# Editing a minibinder against a bacterial nucleotidyl transferase domain protein

A tryptophan on a loop is the most distinctive residue of this binding site, which also includes a neighbouring helix and a cluster of acidic side chains. The target is a bacterial polymerase nucleotidyl transferase domain-containing protein, and the binder is an 88-residue minibinder that meets it with two helices.

Target sequence: MDKKSNNIIKKEHLDVVERYVQKLRGEGLPIEGVYIFGSTATGKRNEWSDIDTCIISSSFGDDRLSNRVFLMKRVEGISDLIEPHPLSPEDFKDRYNPLVSEIKKWGVKVA

Starting binder: DEDEDEFLSDDEREAARKRREERIAKLKEILALVFNKFEKALKKYEKVKEKGDGDEEKEREYERRMGKNAGYFLYYFGEFREELRKLQ

Computed backbone of the complex, before any changes:
Amino acid sequence: MDKKSNNIIKKEHLDVVERYVQKLRGEGLPIEGVYIFGSTATGKRNEWSDIDTCIISSSFGDDRLSNRVFLMKRVEGISDLIEPHPLSPEDFKDRYNPLVSEIKKWGVKVA
Amino acid sequence: DEDEDEFLSDDEREAARKRREERIAKLKEILALVFNKFEKALKKYEKVKEKGDGDEEKEREYERRMGKNAGYFLYYFGEFREELRKLQ
Repeated sequence: MDKKSNNIIKKEHLDVVERYVQKLRGEGLPIEGVYIFGSTATGKRNEWSDIDTCIISSSFGDDRLSNRVFLMKRVEGISDLIEPHPLSPEDFKDRYNPLVSEIKKWGVKVA
Repeated sequence: DEDEDEFLSDDEREAARKRREERIAKLKEILALVFNKFEKALKKYEKVKEKGDGDEEKEREYERRMGKNAGYFLYYFGEFREELRKLQ
């Protein structure tokens, strides 16, 4: 776990994301990594800002639409601030994917 | 693919049609989800504007969130239209 990352991200945002991840794992989703990125990861936003959250799972296949619907439906009951982004481990290795490049450059690994 | 339908068995054509219908249903789901996020952001934006207390940072954030989800809606609507065209 990257302790430098925790110093940048507000505790309230981290707590929300951890609850979301626990819910996903409790429903049987294998999670190989979780990143917070965007303005929340840089500490430039306040507690009411979006939390761009990348969920890396080996269960996410090529059907990106279904992957995103799965994640978005499970935000309910946790926080409307979460903006989920599904990637497979294979997707996360794609250096030509602009989202992956942003996450690797500016993202904070939180799980 | 519809362009390759003439080389498929009846079972394969039916399977492809069912997959397309499932995708259309998923597109309907995500359209509803992003529209709900847009509506929530709009309501918060209206509250900040109504108060008139000059919290410009909140106003800008809610306006940005409205625009992001409107963009998602337009993107998925384009895909929805394309899938409907292929279904017919």

All structures and binding effects here are computed estimates that experiments would have to confirm. Each step edits the parent, meaning the best design so far, and its edits are carried forward only if they improve on it. Target residues are labelled as such; all others belong to the binder.

## Step 1: K40N, R64W, R65L

Q: In which direction, if any, do K40N, R64W and R65L move binding?

A: Predicted binding deteriorates sharply, so the parent stays. On helix 2, R65 forms a salt bridge with target D50 and a hydrogen bond to the backbone of target W48; leucine only rests against the aspartate. On helix 1, N40 gives up the salt bridge to target D80. W64 removes a positive charge near target R45 but finds no lasting contact. The lost polar interactions probably outweigh any relief of repulsion.

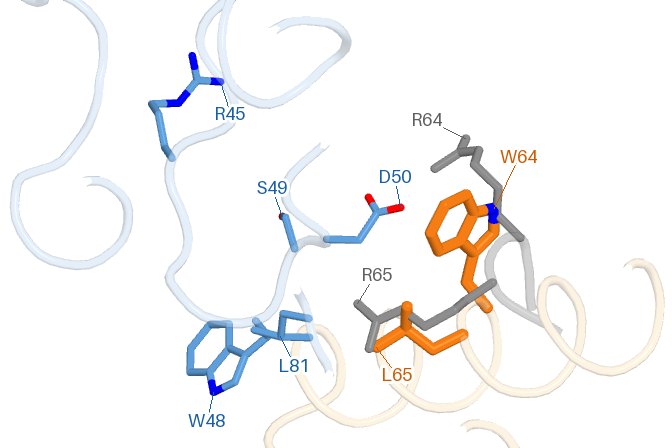
R65L and R64W near target R45, W48 and D50, with old side chains gray, new ones orange and target residues blue. Each close-up shows one of several predicted models, with close polar atoms joined by dashes; the text goes by what most predictions agree on, which may be fewer bonds.

## Step 2: I30L, L33P

Q: Do I30L and L33P make a better binder?

A: No, a far worse one in the prediction. Both positions lie on helix 1, facing the target helix. L30 loses touch with target L65, and P33 keeps target M72 but loses target K73. Proline cannot donate a backbone hydrogen bond and may distort the helix, which would explain why neighbouring V34 also leaves target M72.

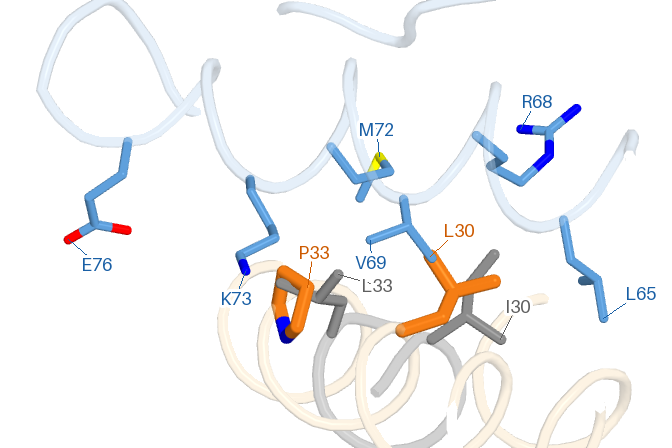
I30L and L33P beside target L65, V69, M72 and K73.

## Step 3: E61D, E79R

Q: How does the E61D, E79R variant bind compared with the parent?

A: It is predicted to bind more weakly. On helix 2, the shorter D61 loses the salt bridge to target R45, though it gains hydrogen bonds to target W48 and S49. R79 merely grazes target L65. These mixed changes do not reveal which edit does the harm.

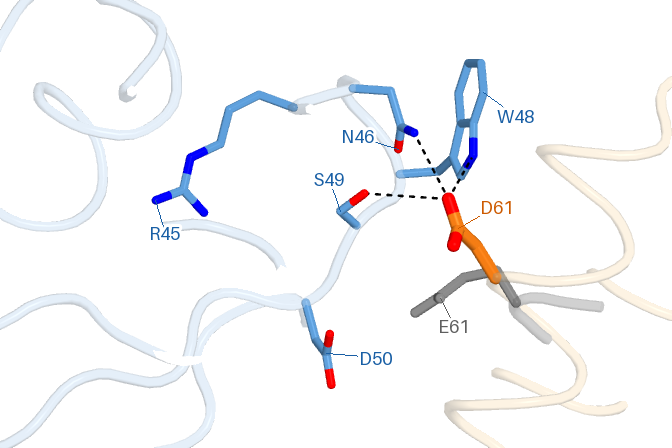
E61D with target R45, W48 and S49.

## Step 4: E57R, E61N

Q: Is the E57R, E61N variant worse at binding than the parent?

A: No, they are computed to be comparable, and the parent stays. N61 still lies against target W48 and trades the salt bridge with target R45 for hydrogen bonds to target N46 and S49. It also removes a negative charge near target D50, so gains and losses may cancel. Position 57 only skims the loop with either side chain.

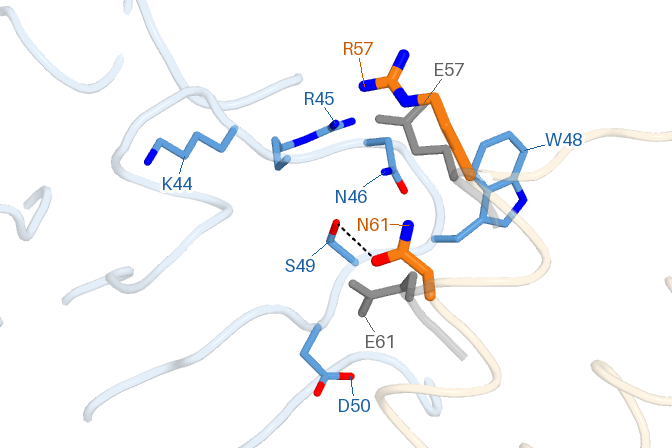
E61N and E57R beside target N46, W48 and S49.

## Step 5: K37D, Y72F

Q: Which way, if at all, does binding shift with K37D and Y72F?

A: Downward, according to the prediction. From helix 1, K37 reaches the backbone of target D80 and I82 and pairs with target E83. Aspartate loses all of this, and seems too short and unsuitably charged for the acidic patch. F72 keeps the ring contact with target R68 and adds target E83, making K37D the likelier cause.

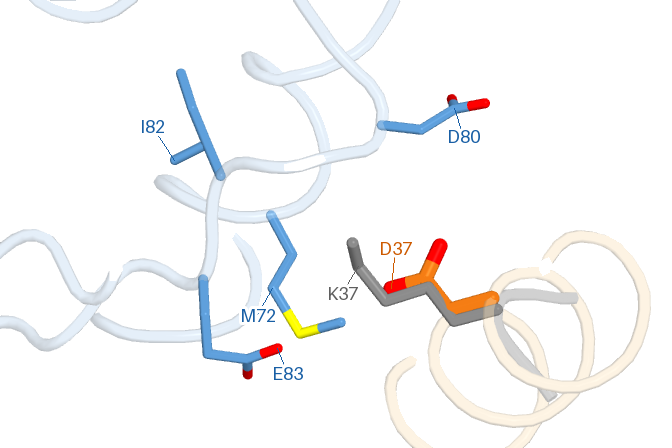
K37D with target M72, D80, I82 and E83.

## Step 6: K37R, K58R

Q: Is the binder any better for K37R and K58R?

A: Yes, predicted binding improves, and this variant becomes the parent. R37 keeps the salt bridge to target E83 and the hydrogen bond to the backbone of target I82, though not that to target D80. R58 lies against target W48, as lysine does. Elsewhere, Y72 gains a hydrogen bond to target E83, while target R45 loses both its pairing with E61 and its closeness to R64. Arginine's broad, charged tip may suit acidic and aromatic partners alike, but neither edit is tested alone.

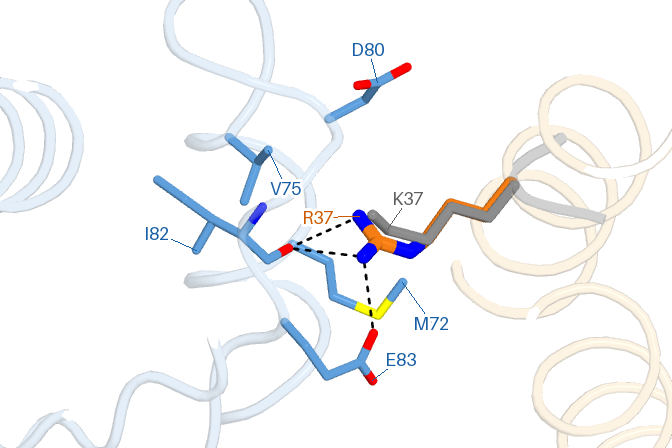
K37R among target M72, D80, I82 and E83.

## Step 7: R23W, R65L

Q: How does binding with R23W and R65L compare with the parent's?

A: It is expected to be weaker. W23 touches target L65, just as arginine does. Leucine at position 65 again forfeits the salt bridge to target D50 and the backbone hydrogen bond to target W48. Although K68 picks up target D52, the result echoes step 1 and suggests that this loop prefers a positive hydrogen-bond donor at 65.

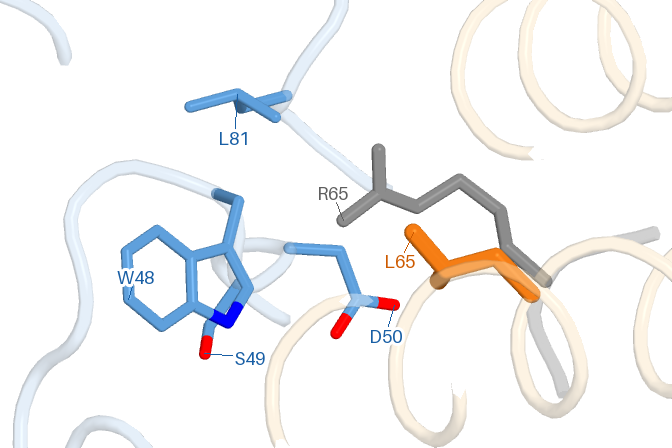
R65L beside target W48, S49 and D50.

## Step 8: K26L, I30L, L84V

Q: Do K26L, I30L and L84V leave binding worse than the parent's?

A: No, modelled binding is about the same, and the edits are dropped. L26 extends its contact from target L65 to target S66 and V69, whereas L30 loses target L65. Position 84 has no lasting contact either way. The packing changes may offset each other, and the tolerance of I30L here points to proline as the main problem in step 2.

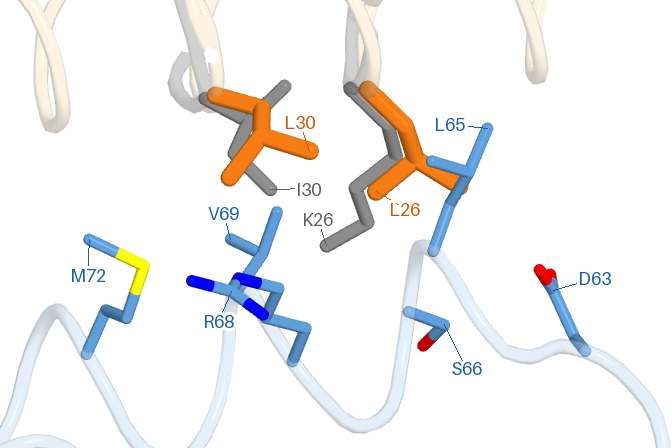
I30L and K26L along target L65, S66, V69 and M72.

## Step 9: R37L, K40R, E61Q

Q: What is the direction of any binding change with R37L, K40R and E61Q?

A: Computed binding deteriorates. L37 cannot make arginine's polar links to target I82 and E83. Q61 stays against target W48 but loses a hydrogen bond to the backbone of target D50. New salt bridges, from R40 to target D80 and from K68 to target E83, do not rescue the design. As in step 5, losing the positive charge at 37 is a plausible cause.

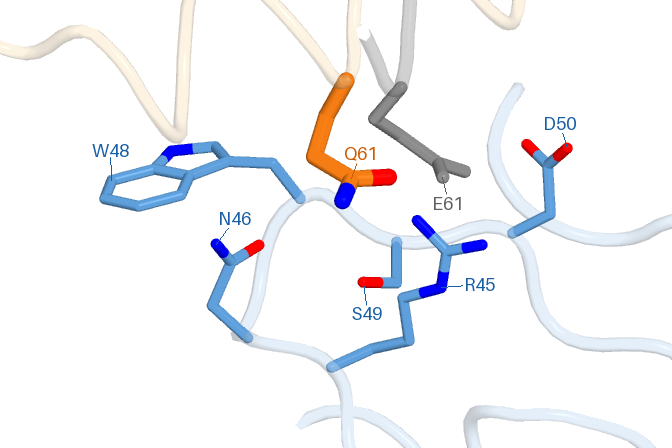
E61Q near target W48, S49 and D50.

## Step 10: L33Y, R37I, D55W

Q: Do L33Y, R37I and D55W improve this binder?

A: No, they are predicted to make it much worse. L33 nestles among target V69, M72 and K73, while the bulkier tyrosine keeps only the methionine. I37 loses the links to target I82 and E83, and W55, in a binder loop, finds no steady partner. I30 and Y76 also leave target L65, suggesting a wider disturbance of the fit.

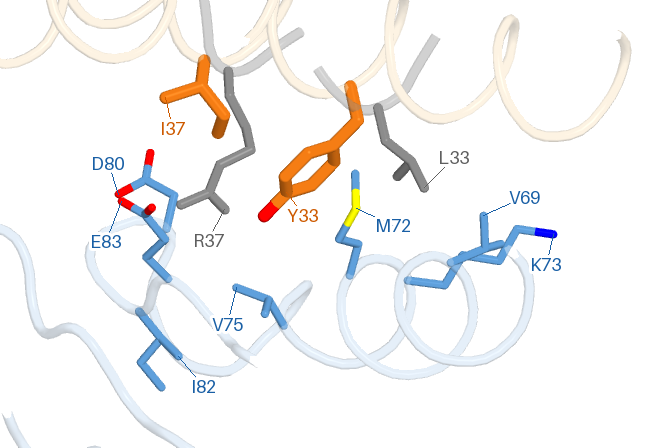
L33Y and R37I with target V69, M72, K73, I82 and E83.

## Step 11: L33V, R37I

Q: How well does the L33V, R37I variant bind relative to the parent?

A: Far more weakly, by the computed estimate. The shorter V33 keeps target M72 and K73 but no longer reaches target V69, and I37 again lacks arginine's polar contacts. Both new side chains branch close to the backbone, which may also suit helix 1 less well. Their separate costs remain unknown.

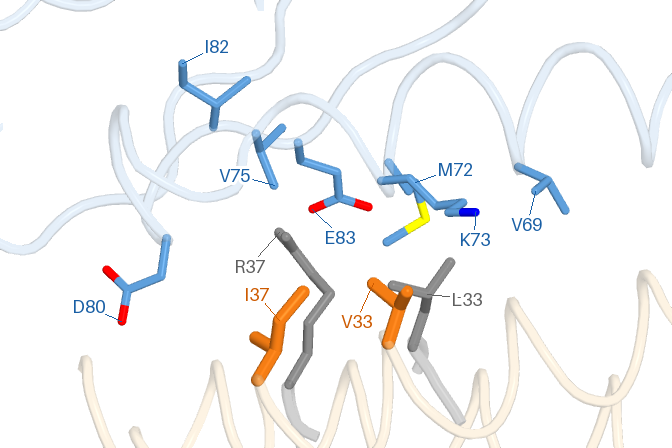
L33V and R37I facing target V69, M72, K73 and E83.

## Step 12: R23Y, E29L, L33E

Q: Is the R23Y, E29L, L33E variant a poorer binder than the parent?

A: Yes, it is predicted to be far poorer. Y23 retains the contact with target L65, and L29 keeps target V69 but loses the salt bridge to target K73. E33 loses target V69 and puts a charge against the nonpolar target M72. With R37 intact this time, the result adds to the evidence that position 33 favors leucine.

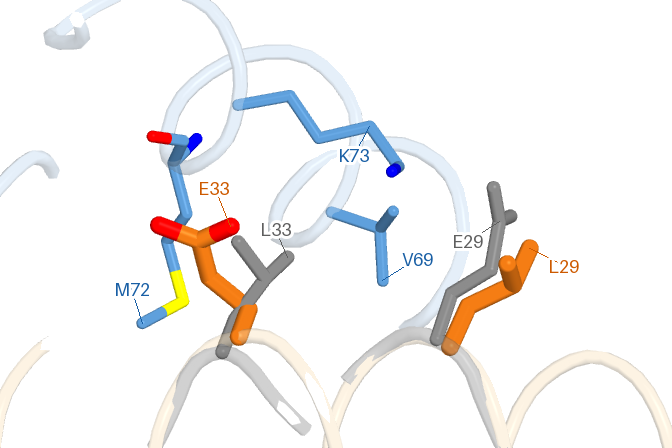
L33E and E29L against target V69, M72 and K73.

## Step 13: K26L, L27Y, K68R

Q: In which direction, if any, do K26L, L27Y and K68R take binding?

A: Predicted binding improves, and this variant becomes the parent. On helix 2, K68 pairs only with target D50, whereas arginine spans target D50, D52 and E83. L26 spreads over target L65, S66 and V69, Y27 keeps target L65, and R23 gains a salt bridge to target D63. The wider charge network is an attractive explanation, since K26L brings no net gain in the combination of step 8, but the credit cannot be divided.

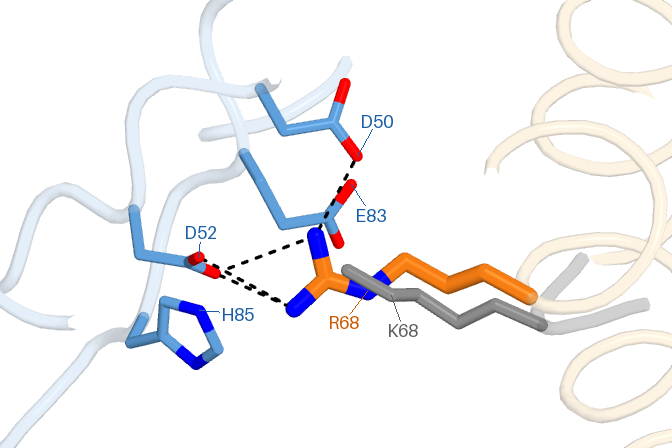
K68R with target D50, D52, E83 and H85.

## Step 14: E61A, E83D

Q: Does the binder get better with E61A and E83D?

A: No, its predicted binding is essentially unchanged, so the parent stays. A61 still touches target W48 but gives up the salt bridge to target R45 and the hydrogen bond to target S49. Binder position 83 has no steady contact before or after. The polar contacts of E61 apparently add little net benefit, which cautions against blaming step 3 on the lost salt bridge alone.

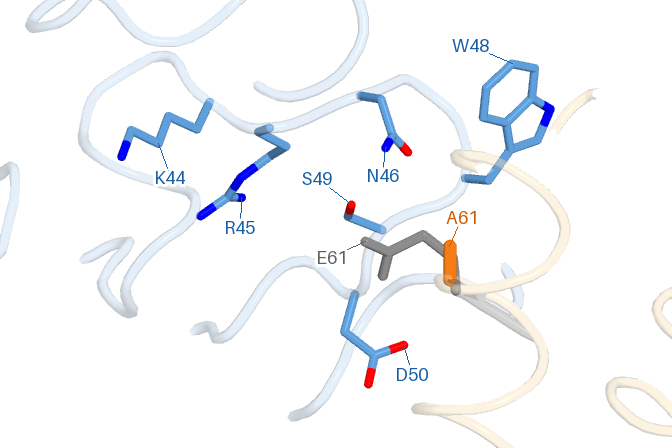
E61A beside target R45, W48 and S49.

## Step 15: K18R, E29I, F77Y

Q: How does the K18R, E29I, F77Y variant bind next to the parent?

A: It is modelled to bind much as the parent does, and is not kept. I29 loses the salt bridge to target K73 and only brushes that residue and target V69, while I30 regains target R68. Positions 18 and 77 make no lasting contact. The bridge seems dispensable, which makes L33E the stronger suspect in step 12.

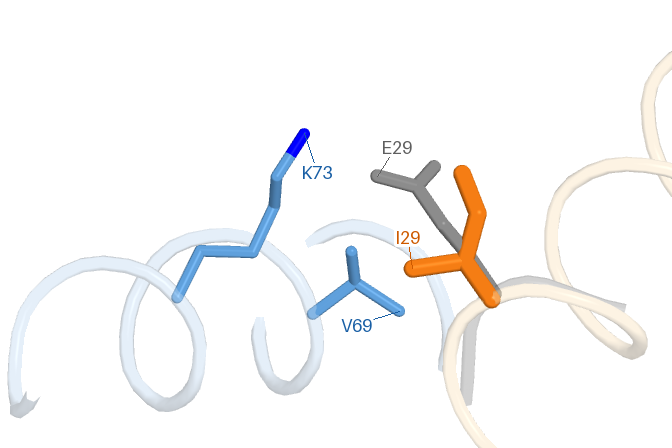
E29I near target V69 and K73.

## Step 16: E29I, R65N, Y72N

Q: Is binding worse than the parent's with E29I, R65N and Y72N?

A: Yes, it is expected to be worse. N65 keeps the backbone hydrogen bond to target W48 but has no charge to pair with target D50. N72 still hydrogen-bonds to target E83 but lacks the ring that lies against target R68 and E83. Because E29I is tolerated in step 15, the cost probably comes from one or both asparagines.

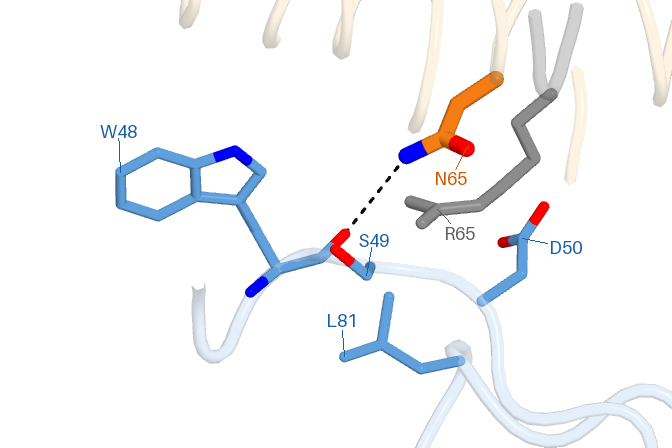
R65N with target W48, S49 and D50.

## Step 17: K40R, K51A, R65N

Q: Which way, if either, does binding go with K40R, K51A and R65N?

A: It goes down in the prediction, and the parent stays. R40 keeps the salt bridge to target D80 and adds target E76, while position 51 has no steady partner. N65 offers target D50 a hydrogen bond in place of a salt bridge and loses the backbone of target W48. Y72 also loses its hydrogen bond to target E83. Every variant lacking R65 fares worse, suggesting that its charge and reach matter.

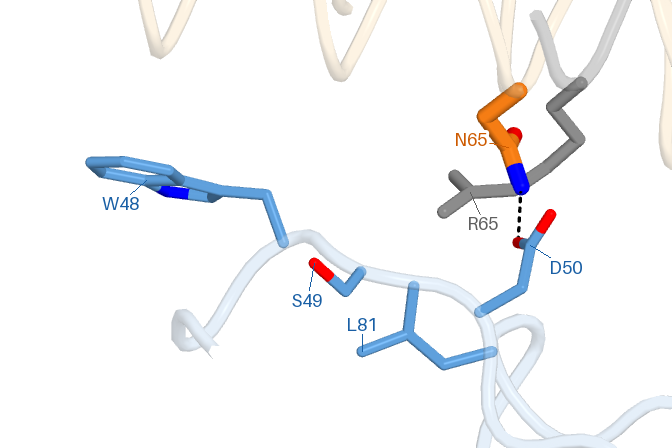
R65N beside target W48, D50 and L81.

## The design with K26L, L27Y, K37R, K58R and K68R

The best design comes from step 13 and includes the edits of step 6. It is predicted to bind better than the starting design, and its interface is modelled with confidence.

Final binder: DEDEDEFLSDDEREAARKRREERIALYKEILALVFNRFEKALKKYEKVKEKGDGDEEREREYERRMGRNAGYFLYYFGEFREELRKLQ

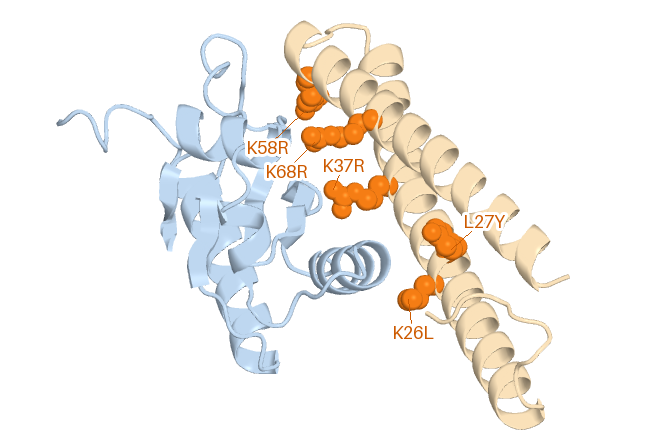
The final complex, with the target pale blue, the binder pale orange and the side chains that differ from the start as orange spheres.

## What this target wants from a binder

The predictions favor long, positive side chains facing target D50, D52 and E83. Arginines at 37, 65 and 68 supply them, with R37 and R65 also bonding to the target backbone. Y72 adds a ring and a hydrogen bond beside target E83.

Along target L65, V69 and M72, they favor nonpolar packing from positions 26, 27, 30, 33, 34 and 76. Leucine at 33 appears especially important, although its replacements always come with other edits. Target W48 is met by R58 and position 61, and the salt bridges at 29 and 61 seem optional.

The predictions argue against acidic or aliphatic residues at 37, leucine or asparagine at 65, and proline, tyrosine, valine or glutamate at 33. Extra salt bridges from position 40 do not appear to make up for losing R37 or R65.